The target is methylated-DNA--protein-cysteine methyltransferase from Corynebacterium callunae: MEELDFMVLSLVDAIPPGRVATYGDIAALAGTGPRQVGRIMAEKGQLSNWWRVVRFDGGSQVAAAAKLKWESEGIAHSTGRNPKVRMQSHRLSETELLSLSVY

The starting binder is a nanobody (VHH): QVQLQESGGGLVQAGGSLRLSCAASGTTSGPFIDGWYRQAPGKQREWVAGITNNGRIGYADFVKGRFTISRDNAKNTVFLQMNSLKPEDTAVYYCNRKGIARAGERGPWGKGTQVTVSS

Folding the sequences together gives this model.
């Protein structure tokens, strides 16, 4: 894998249980763009806590599989066929995102 | 501040093994990554392997199972076990620590340890 791949997966694993981040949140922390995070998560995301990374609106391409993980961690989401995480309750704030990394 | 010191390099014949050590002095709060990097003359420094404080491990594709990164938390030391060494592995090897989320920022680089693989 590339160093960027390792950094992204490591950031995803650093998200606390019961919380989520967007692809854009991870991209900003890793110094890359959301498209690159999306590519890495599609190729290697299964090696990480992938259900904790969602779109800006709380949706997921794999929402059915993610829902099982969300429920096991108490991550609130909408009902129906295309559930979306309740982002106001679960998305890490900017301060919380920055505290995932100590330099 | 955390300071990292590399050791364990040397001259070895192709097919041989070396074990590199990266001793850290001081402490780091929060999530971090320790990495091994290498730089051959006239080439850019390249990532070899990484290990997080939580034990997630990653390798560059050229490693192909020949190297193993590990950490001894009691000794605050990261290792790189290098097996099946090839002449193209000849380089100065560096370790480096960075915070997981601080993109583009790294701790200072040390002097490195020379690895020379003869044919």
């Amino acid at each position: 894998m590339e160093e960027l791949d390792f950094m992204v997966l490591s950031l995803v694993d650093a998200i606390p249980p019961g919380r989520v981040a967007t692809y854009g949140d991870i991209a900003a922390l890793a110094g890359t763009g959301p498209r690159q995070v999306g590519r890495i998560m599609a190729e290697k995301g299964q090696l990480s806590n992938w259900w904790r990374v969602v779109r800006f609106d709380g949706g997921s391409q794999v929402a059915a599989a993610a829902k099982l993980k969300w429920e096991s961690e108490g991550i609130a989401h909408s009902t129906g066929r295309n559930p979306k995480v309740r982002m106001q309750s679960h998305r890490l704030s900017e301060t919380e995102l920055l505290s995932l990394s100590v330099y | 501040q955390v300071q990292l010191q590399e050791s364990g390099g040397g001259l070895v014949q192709a097919g041989g093994s070396l074990r590199l050590s990266c001793a850290a002095s001081g402490t780091t709060s929060g999530p971090f990554i320790d990495g091994w990097y290498r730089q051959a003359p006239g080439k850019q420094r390249e990532w070899v392997a990484g290990i997080t404080n939580n034990g997630r491990i990653g390798y560059a594709d050229f490693v192909k199972g020949r190297f193993t990164i590990s950490r001894d938390n009691a000794k605050n030391t990261v290792f790189l076990q290098m097996n099946s060494l090839k002449p193209e592995d000849t380089a100065v090897y560096y370790c480096n620590r960075k915070g997981i989320a601080r993109a583009g920022e790294r701790g200072p680089w040390g002097k490195g340890t020379q690895v020379t693989v003869s044919s």

The site centers on the target's helical stretch from Glu3 to Ala14, with further contributions from the chain's first residues, the region around Leu29 and the C-terminal tail. Residues are numbered sequentially along each chain, without an antibody scheme. All structures and binding effects described here are computed, and none is measured. Each design is compared with the template, meaning the best design so far.

The first change is P31L in CDR1, where proline rests against the target's Leu100. This variant is predicted to perform better than the starting design and becomes the template. Leucine makes only light contacts, but they spread across the target's Ser10, Leu11, Ala14 and residues 100 to 102. A longer, nonpolar side chain probably suits this partly hydrophobic patch.

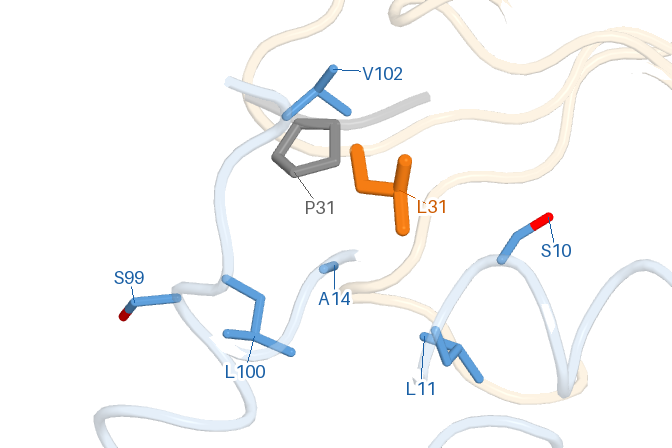
P31L, with the old side chain in gray, the new one in orange and target residues, including Leu11, Ala14 and Leu100, in blue. These views use one predicted model apiece and draw its polar contacts as dashes; only those that persist from model to model count as bonds in the text.

The next design pairs N54G in CDR2 with K98E in CDR3. Asn54 contacts the target's Val102, and Lys98 lies against its Met7. Swapping in both is expected to leave a far weaker binder, and no reliable pose emerges. Placing a negative charge near the target's Glu3 is a plausible cause, although this design cannot separate the two changes.

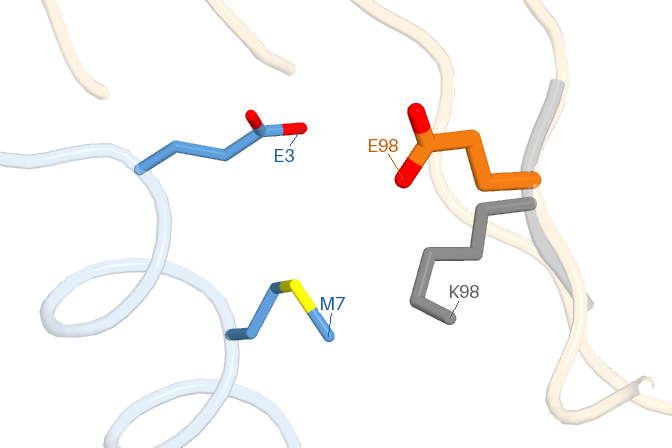
K98E laid onto the earlier design's pose, with the target's Glu3 and Met7.

G50V adds a side chain to a CDR2 glycine that just grazes the target's Phe6. The variant is predicted to lower affinity sharply, and the complex cannot be modelled with confidence. There may be no room for a branched side chain so close to the phenylalanine ring.

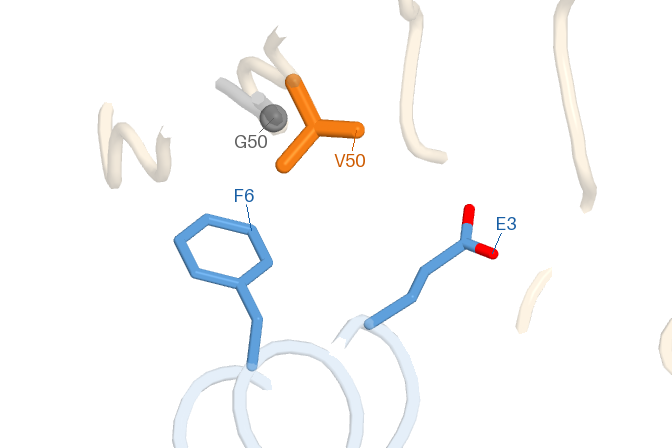
G50V with the target's Glu3 and Phe6.

I57T alters another CDR2 residue in faint contact with the target's Phe6. Its computed performance is on par with the template, which stays unchanged. Threonine keeps the same marginal contact, suggesting that little depends on a hydrophobic side chain here.

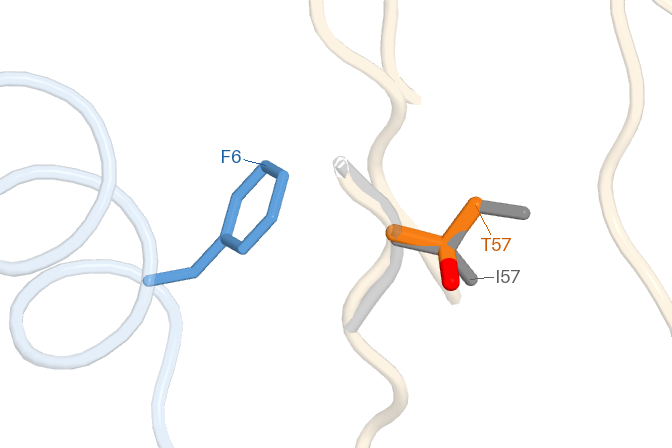
I57T beside the target's Phe6.

N53S shortens a CDR2 residue that leans on the target's Val102. Swapping in serine is expected to leave an equally good binder, and the change is not kept. Ser53 has no stable contact, and the pose shifts. The binder's Thr28 and Ile100 gain contacts while its Ile33 and Asn54 lose some, so gains and losses may cancel.

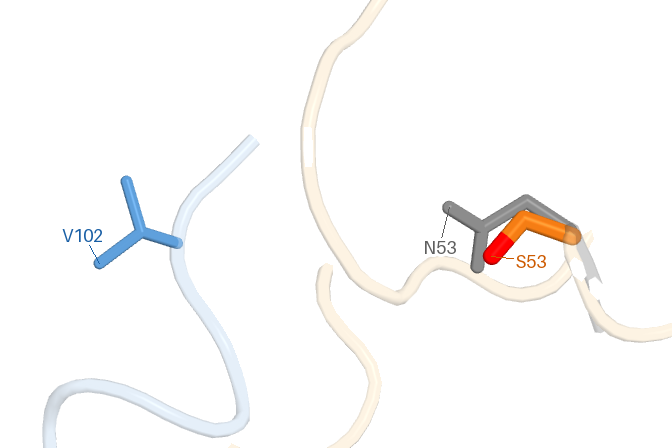
N53S near the target's Val102.

F32Y in CDR1 comes together with A103G in CDR3. Phe32 has no consistent contact, while Ala103 skims target residues 28 to 31. The pair is predicted to preserve affinity and is set aside. Tyr32 also stays out of the interface, and Gly103 forms a backbone hydrogen bond with the target's Ala28 that brings no evident net gain.

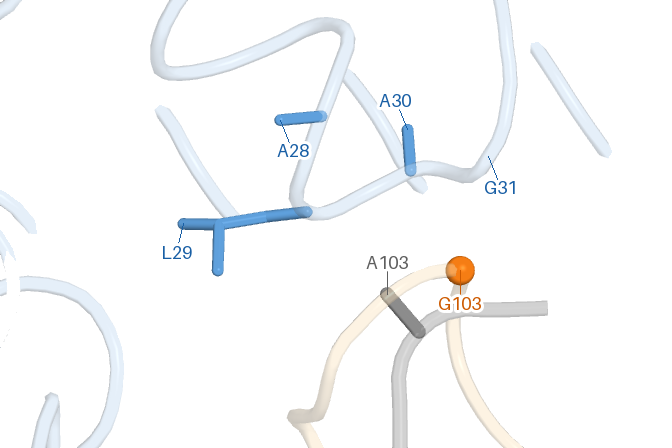
A103G alongside the target's Ala28, Leu29, Ala30 and Gly31.

N54G is now combined with A101P in CDR3. Asn54 sits against the target's Val102, and Ala101 only brushes its Leu98. This variant is predicted to outperform the template, so both changes are carried forward. Pro101 settles against the target's Leu98, while Gly54 retains just a trace of the Val102 contact. Proline may add nonpolar surface and stiffen the loop, but neither change is tested alone. The result does point to K98E as the likelier problem in the earlier pairing.

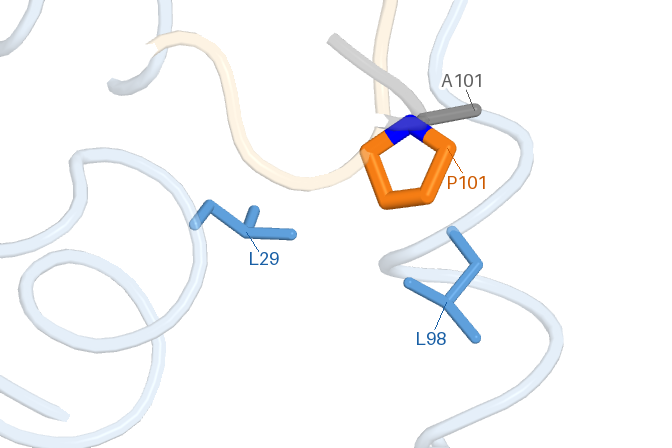
A101P with the target's Leu29 and Leu98.

N53G removes the side chain that meets the target's Val102. Swapping in glycine is expected to weaken binding, and the template stands. Only a faint contact remains. Since serine was tolerated without that contact, flexibility may also matter: positions 53 to 55 of the binder are now all glycine.

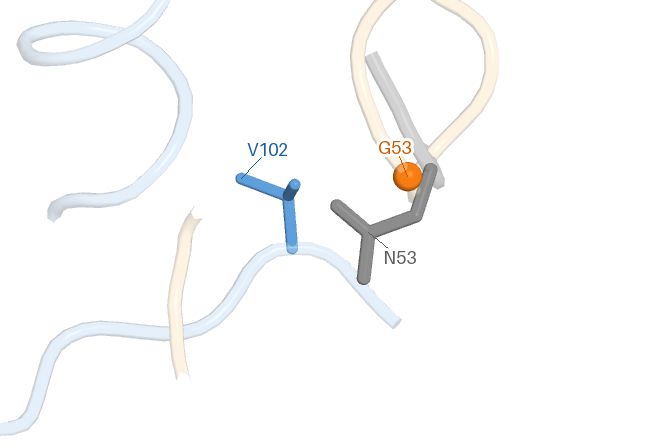
N53G next to the target's Val102.

G30T and N53F enlarge two binder residues, Gly30 at the fringe of the target's Leu100 and Ser101, and Asn53 against its Val102. The pair is computed to lower affinity and is dropped. Thr30 scarcely reaches Ser101, and Phe53 finds no lasting partner. The binder's Leu31 gains the target's Ser101 but loses both its Leu11 contact and its backbone hydrogen bond with Leu100. Either larger residue could be displacing CDR1.

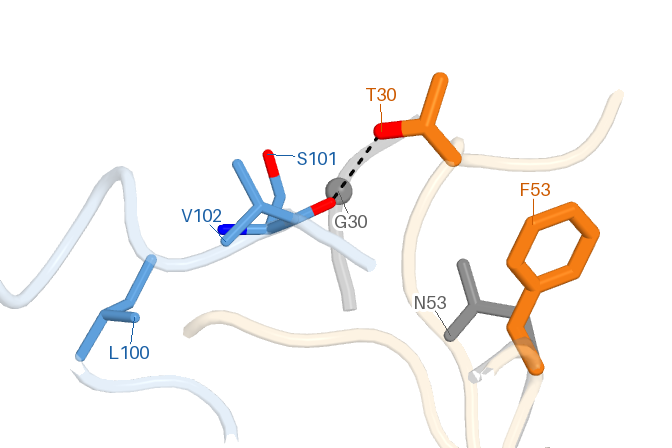
G30T and N53F with the target's Leu100, Ser101 and Val102.

I51W in CDR2 is tried with K98E. Ile51 lightly touches the target's Phe6, while in this template Lys98 forms a salt bridge with the target's Glu3 and contacts its Met7. The variant is predicted to perform far worse than the template. The pose shifts, Glu98 loses both partners, and Trp51 gains nothing. CDR2 picks up other contacts, but the binder's Leu31 and Ile33 lose theirs to the target's Leu11, Leu100 and Phe6. Charge repulsion again looks likely, though the bulky tryptophan may contribute.

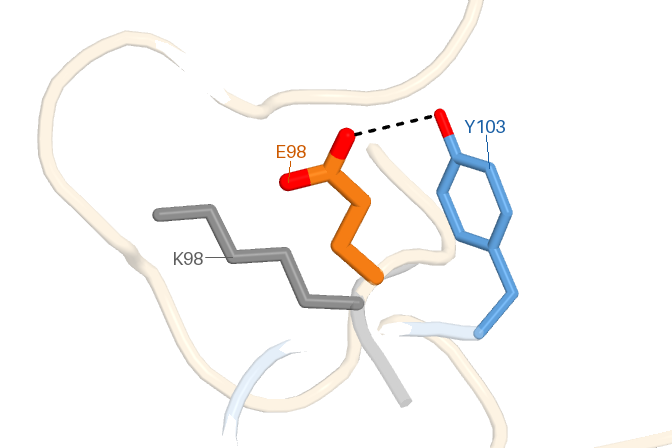
K98E, with the old binder laid onto the new pose and the target's Tyr103 drawn.

R102D reverses the charge of a CDR3 residue that hardly reaches the target's Leu29. Swapping in aspartate should, by prediction, leave binding about the same, and the template is retained. Asp102 makes no steady contact. Neither charged residue appears to engage the target usefully.

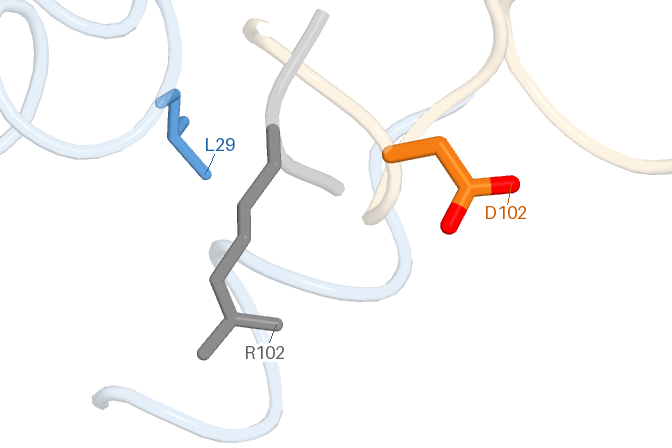
R102D near the target's Leu29.

I100S replaces a CDR3 isoleucine nestled among the target's Leu11, Leu98 and Leu100. The variant is computed to preserve affinity and is not adopted. Serine holds none of those contacts, so the contact pattern does not explain the result. A residue can look well buried and still contribute little.

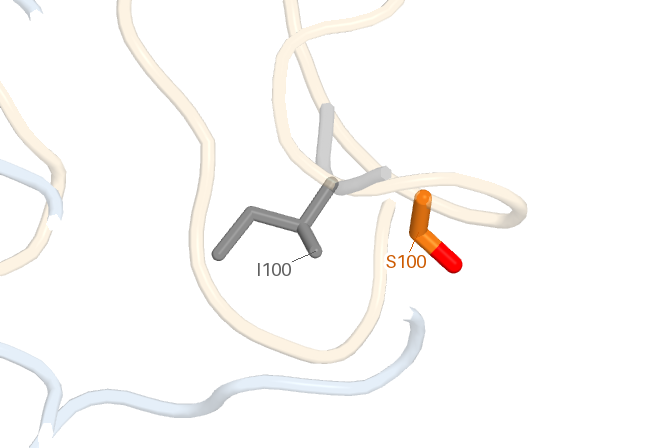
I100S, with the old binder laid onto the new pose and no target residue close enough to draw.

L31E and I100K introduce charges at two hydrophobic positions. Leu31 contacts the target's Leu11 and bonds to its Leu100 backbone, and Ile100 lies among the same three target leucines. Predicted performance is worse than the template's, so neither change is kept. Glu31 rests on the target's Ser101, Lys100 has no stable partner, and the binder's Pro101 trades the target's Leu98 for Leu11. This leucine-rich surface probably disfavors charge, although the blame cannot be divided.

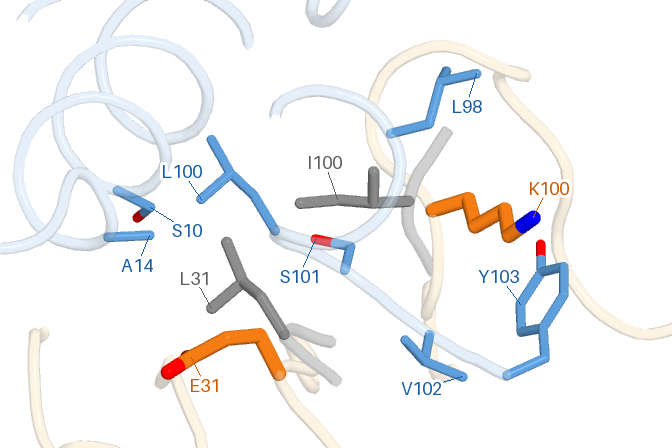
L31E and I100K with target residues including Leu98, Leu100 and Ser101.

R102Y puts an aromatic ring in place of the arginine that grazes the target's Leu29. Swapping in tyrosine is expected to give a stronger binder, and this becomes the template. Tyr102 lies against the target's Met7, Ser10 and Leu11, hydrogen-bonds to Ser10 and makes a backbone hydrogen bond with Leu29. The ring likely covers nonpolar helix surface while its hydroxyl finds a polar partner, a combination that arginine and aspartate do not achieve.

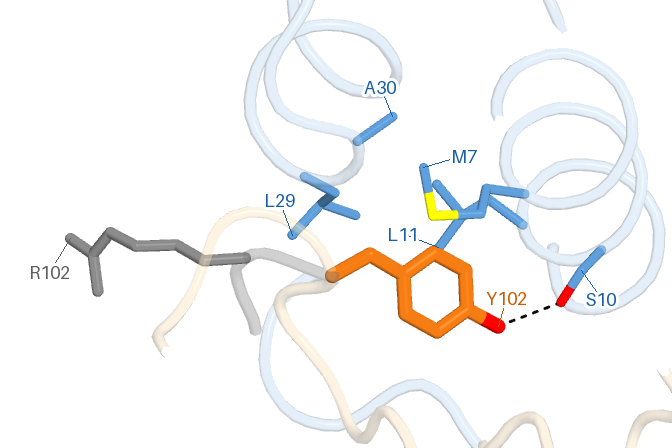
R102Y with the target's Met7, Ser10, Leu11, Leu29 and Ala30.

I33V trims a CDR1 residue that sits against the target's Phe6 and Met7. The variant is predicted to preserve affinity, and the template keeps isoleucine. Valine holds both contacts, with small rearrangements nearby, so a slightly smaller hydrophobic residue seems sufficient.

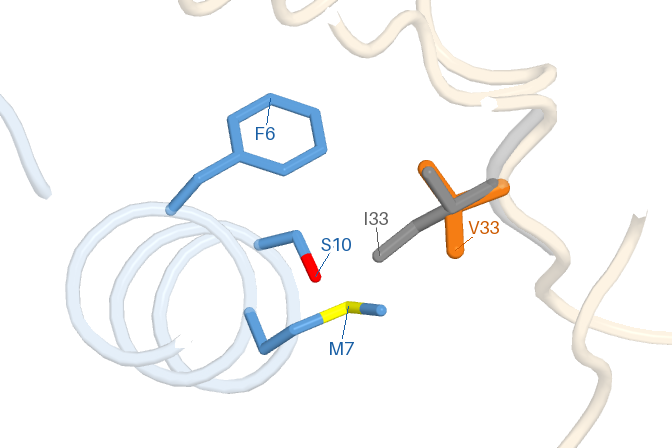
I33V with the target's Phe6, Met7 and Ser10.

L31R replaces the leucine that now contacts the target's Leu11 and Ser101 and bonds to its Leu100 backbone. The variant is modelled as performing far worse than the template. Arginine hydrogen-bonds to the target backbone at Leu98 and Leu100 and touches Ser99 and Ser101, but leaves Leu11. The binder's Asn53 and Ile100 lose contacts, and its Tyr102 loses the bond to the target's Ser10. New polar interactions, including a restored salt bridge from the binder's Lys98, apparently cannot offset the disturbed packing.

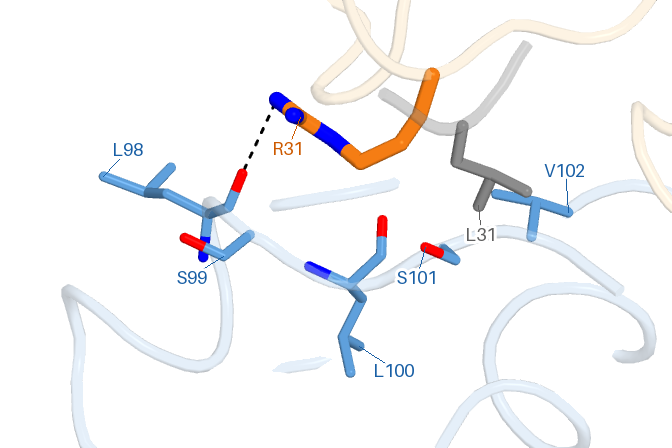
L31R, with the old binder laid onto the new pose and target residues Leu98 through Val102 drawn.

Y102N puts a small polar residue in place of the ring spanning the target's Met7, Ser10 and Leu11. Swapping in asparagine is expected to leave a weaker binder, so tyrosine stays. Asn102 makes no consistent contact. Hydrogen-bonding ability seems insufficient without the ring's reach and surface.

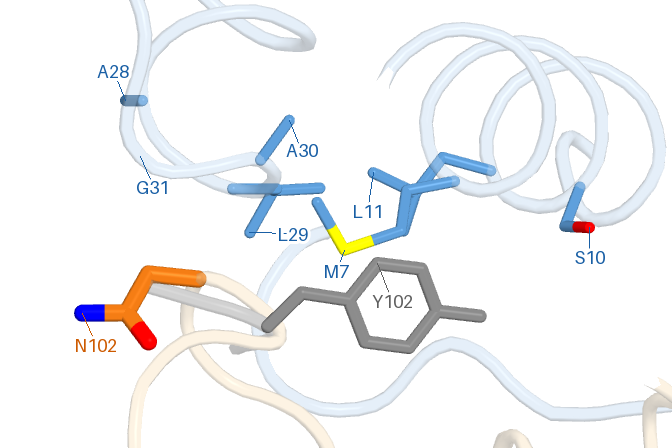
Y102N with target residues including Met7, Ser10, Leu11 and Leu29.

K98R and A103G both alter CDR3, where Lys98 contacts the target's Met7 and Ala103 shares a backbone hydrogen bond with its Leu29. The pair is computed to preserve affinity and is not carried forward. Arg98 keeps Met7 and forms a salt bridge with the target's Glu3, while Gly103 retains the backbone bond. This fits a need for positive charge at 98 and mainly backbone at 103.

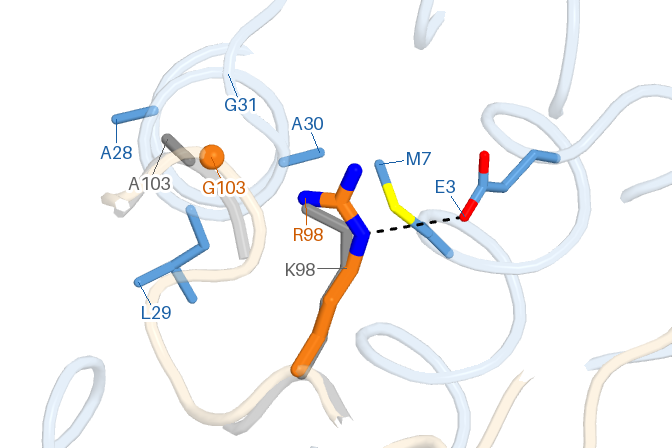
K98R and A103G with target residues including Glu3, Met7 and Leu29.

N53G is tried on the current template, where Asn53 still meets the target's Val102. The variant is predicted to perform worse than the template. Glycine again keeps only a slight contact, and the binder's Tyr102 loses packing with the target's Ser10. A loosened CDR2 remains a plausible explanation.

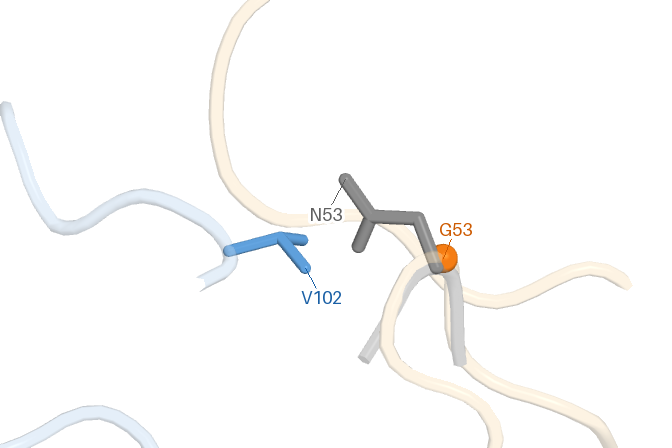
N53G with the target's Val102.

The best design overall carries P31L, N54G, A101P and R102Y. It is predicted to bind far better than the start, with a confidently modelled interface. Its sequence is: QVQLQESGGGLVQAGGSLRLSCAASGTTSGLFIDGWYRQAPGKQREWVAGITNGGRIGYADFVKGRFTISRDNAKNTVFLQMNSLKPEDTAVYYCNRKGIPYAGERGPWGKGTQVTVSS

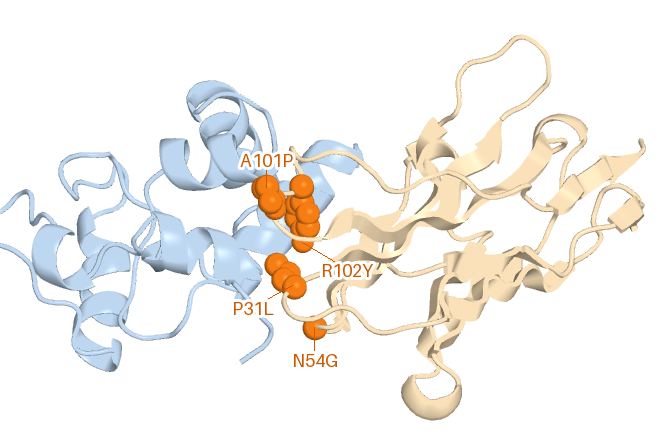
The whole final complex, with the target in pale blue, the binder in pale orange and side chains that differ from the start as orange spheres.

The predictions favor a binder that covers the target's first helix and neighboring leucines with nonpolar side chains. The clearest preferences are leucine at binder position 31, against the target's Leu11, and tyrosine at 102, across its Met7, Ser10 and Leu11. Proline at 101, against the target's Leu29 and Leu98, is favored together with glycine at 54. Isoleucine or valine suits position 33, and lysine or arginine suits 98, near the target's Glu3.

Several binder residues support the modelled interface without having been varied. Trp47 and Thr52 contact the target's Phe6, Tyr37 and Arg106 engage its Glu3, Arg56 forms a salt bridge with its Asp13, and Tyr59 and Asp61 bond to its Met1 backbone. Binder positions 32, 57, 100 and 103 tolerate the uncharged replacements tried, without predicted gain.

The predictions argue against bulk at binder position 50, glycine at 53, charge at 31 and loss of the ring at 102. Glutamate at 98 also looks unfavorable, although it is only tested alongside other changes.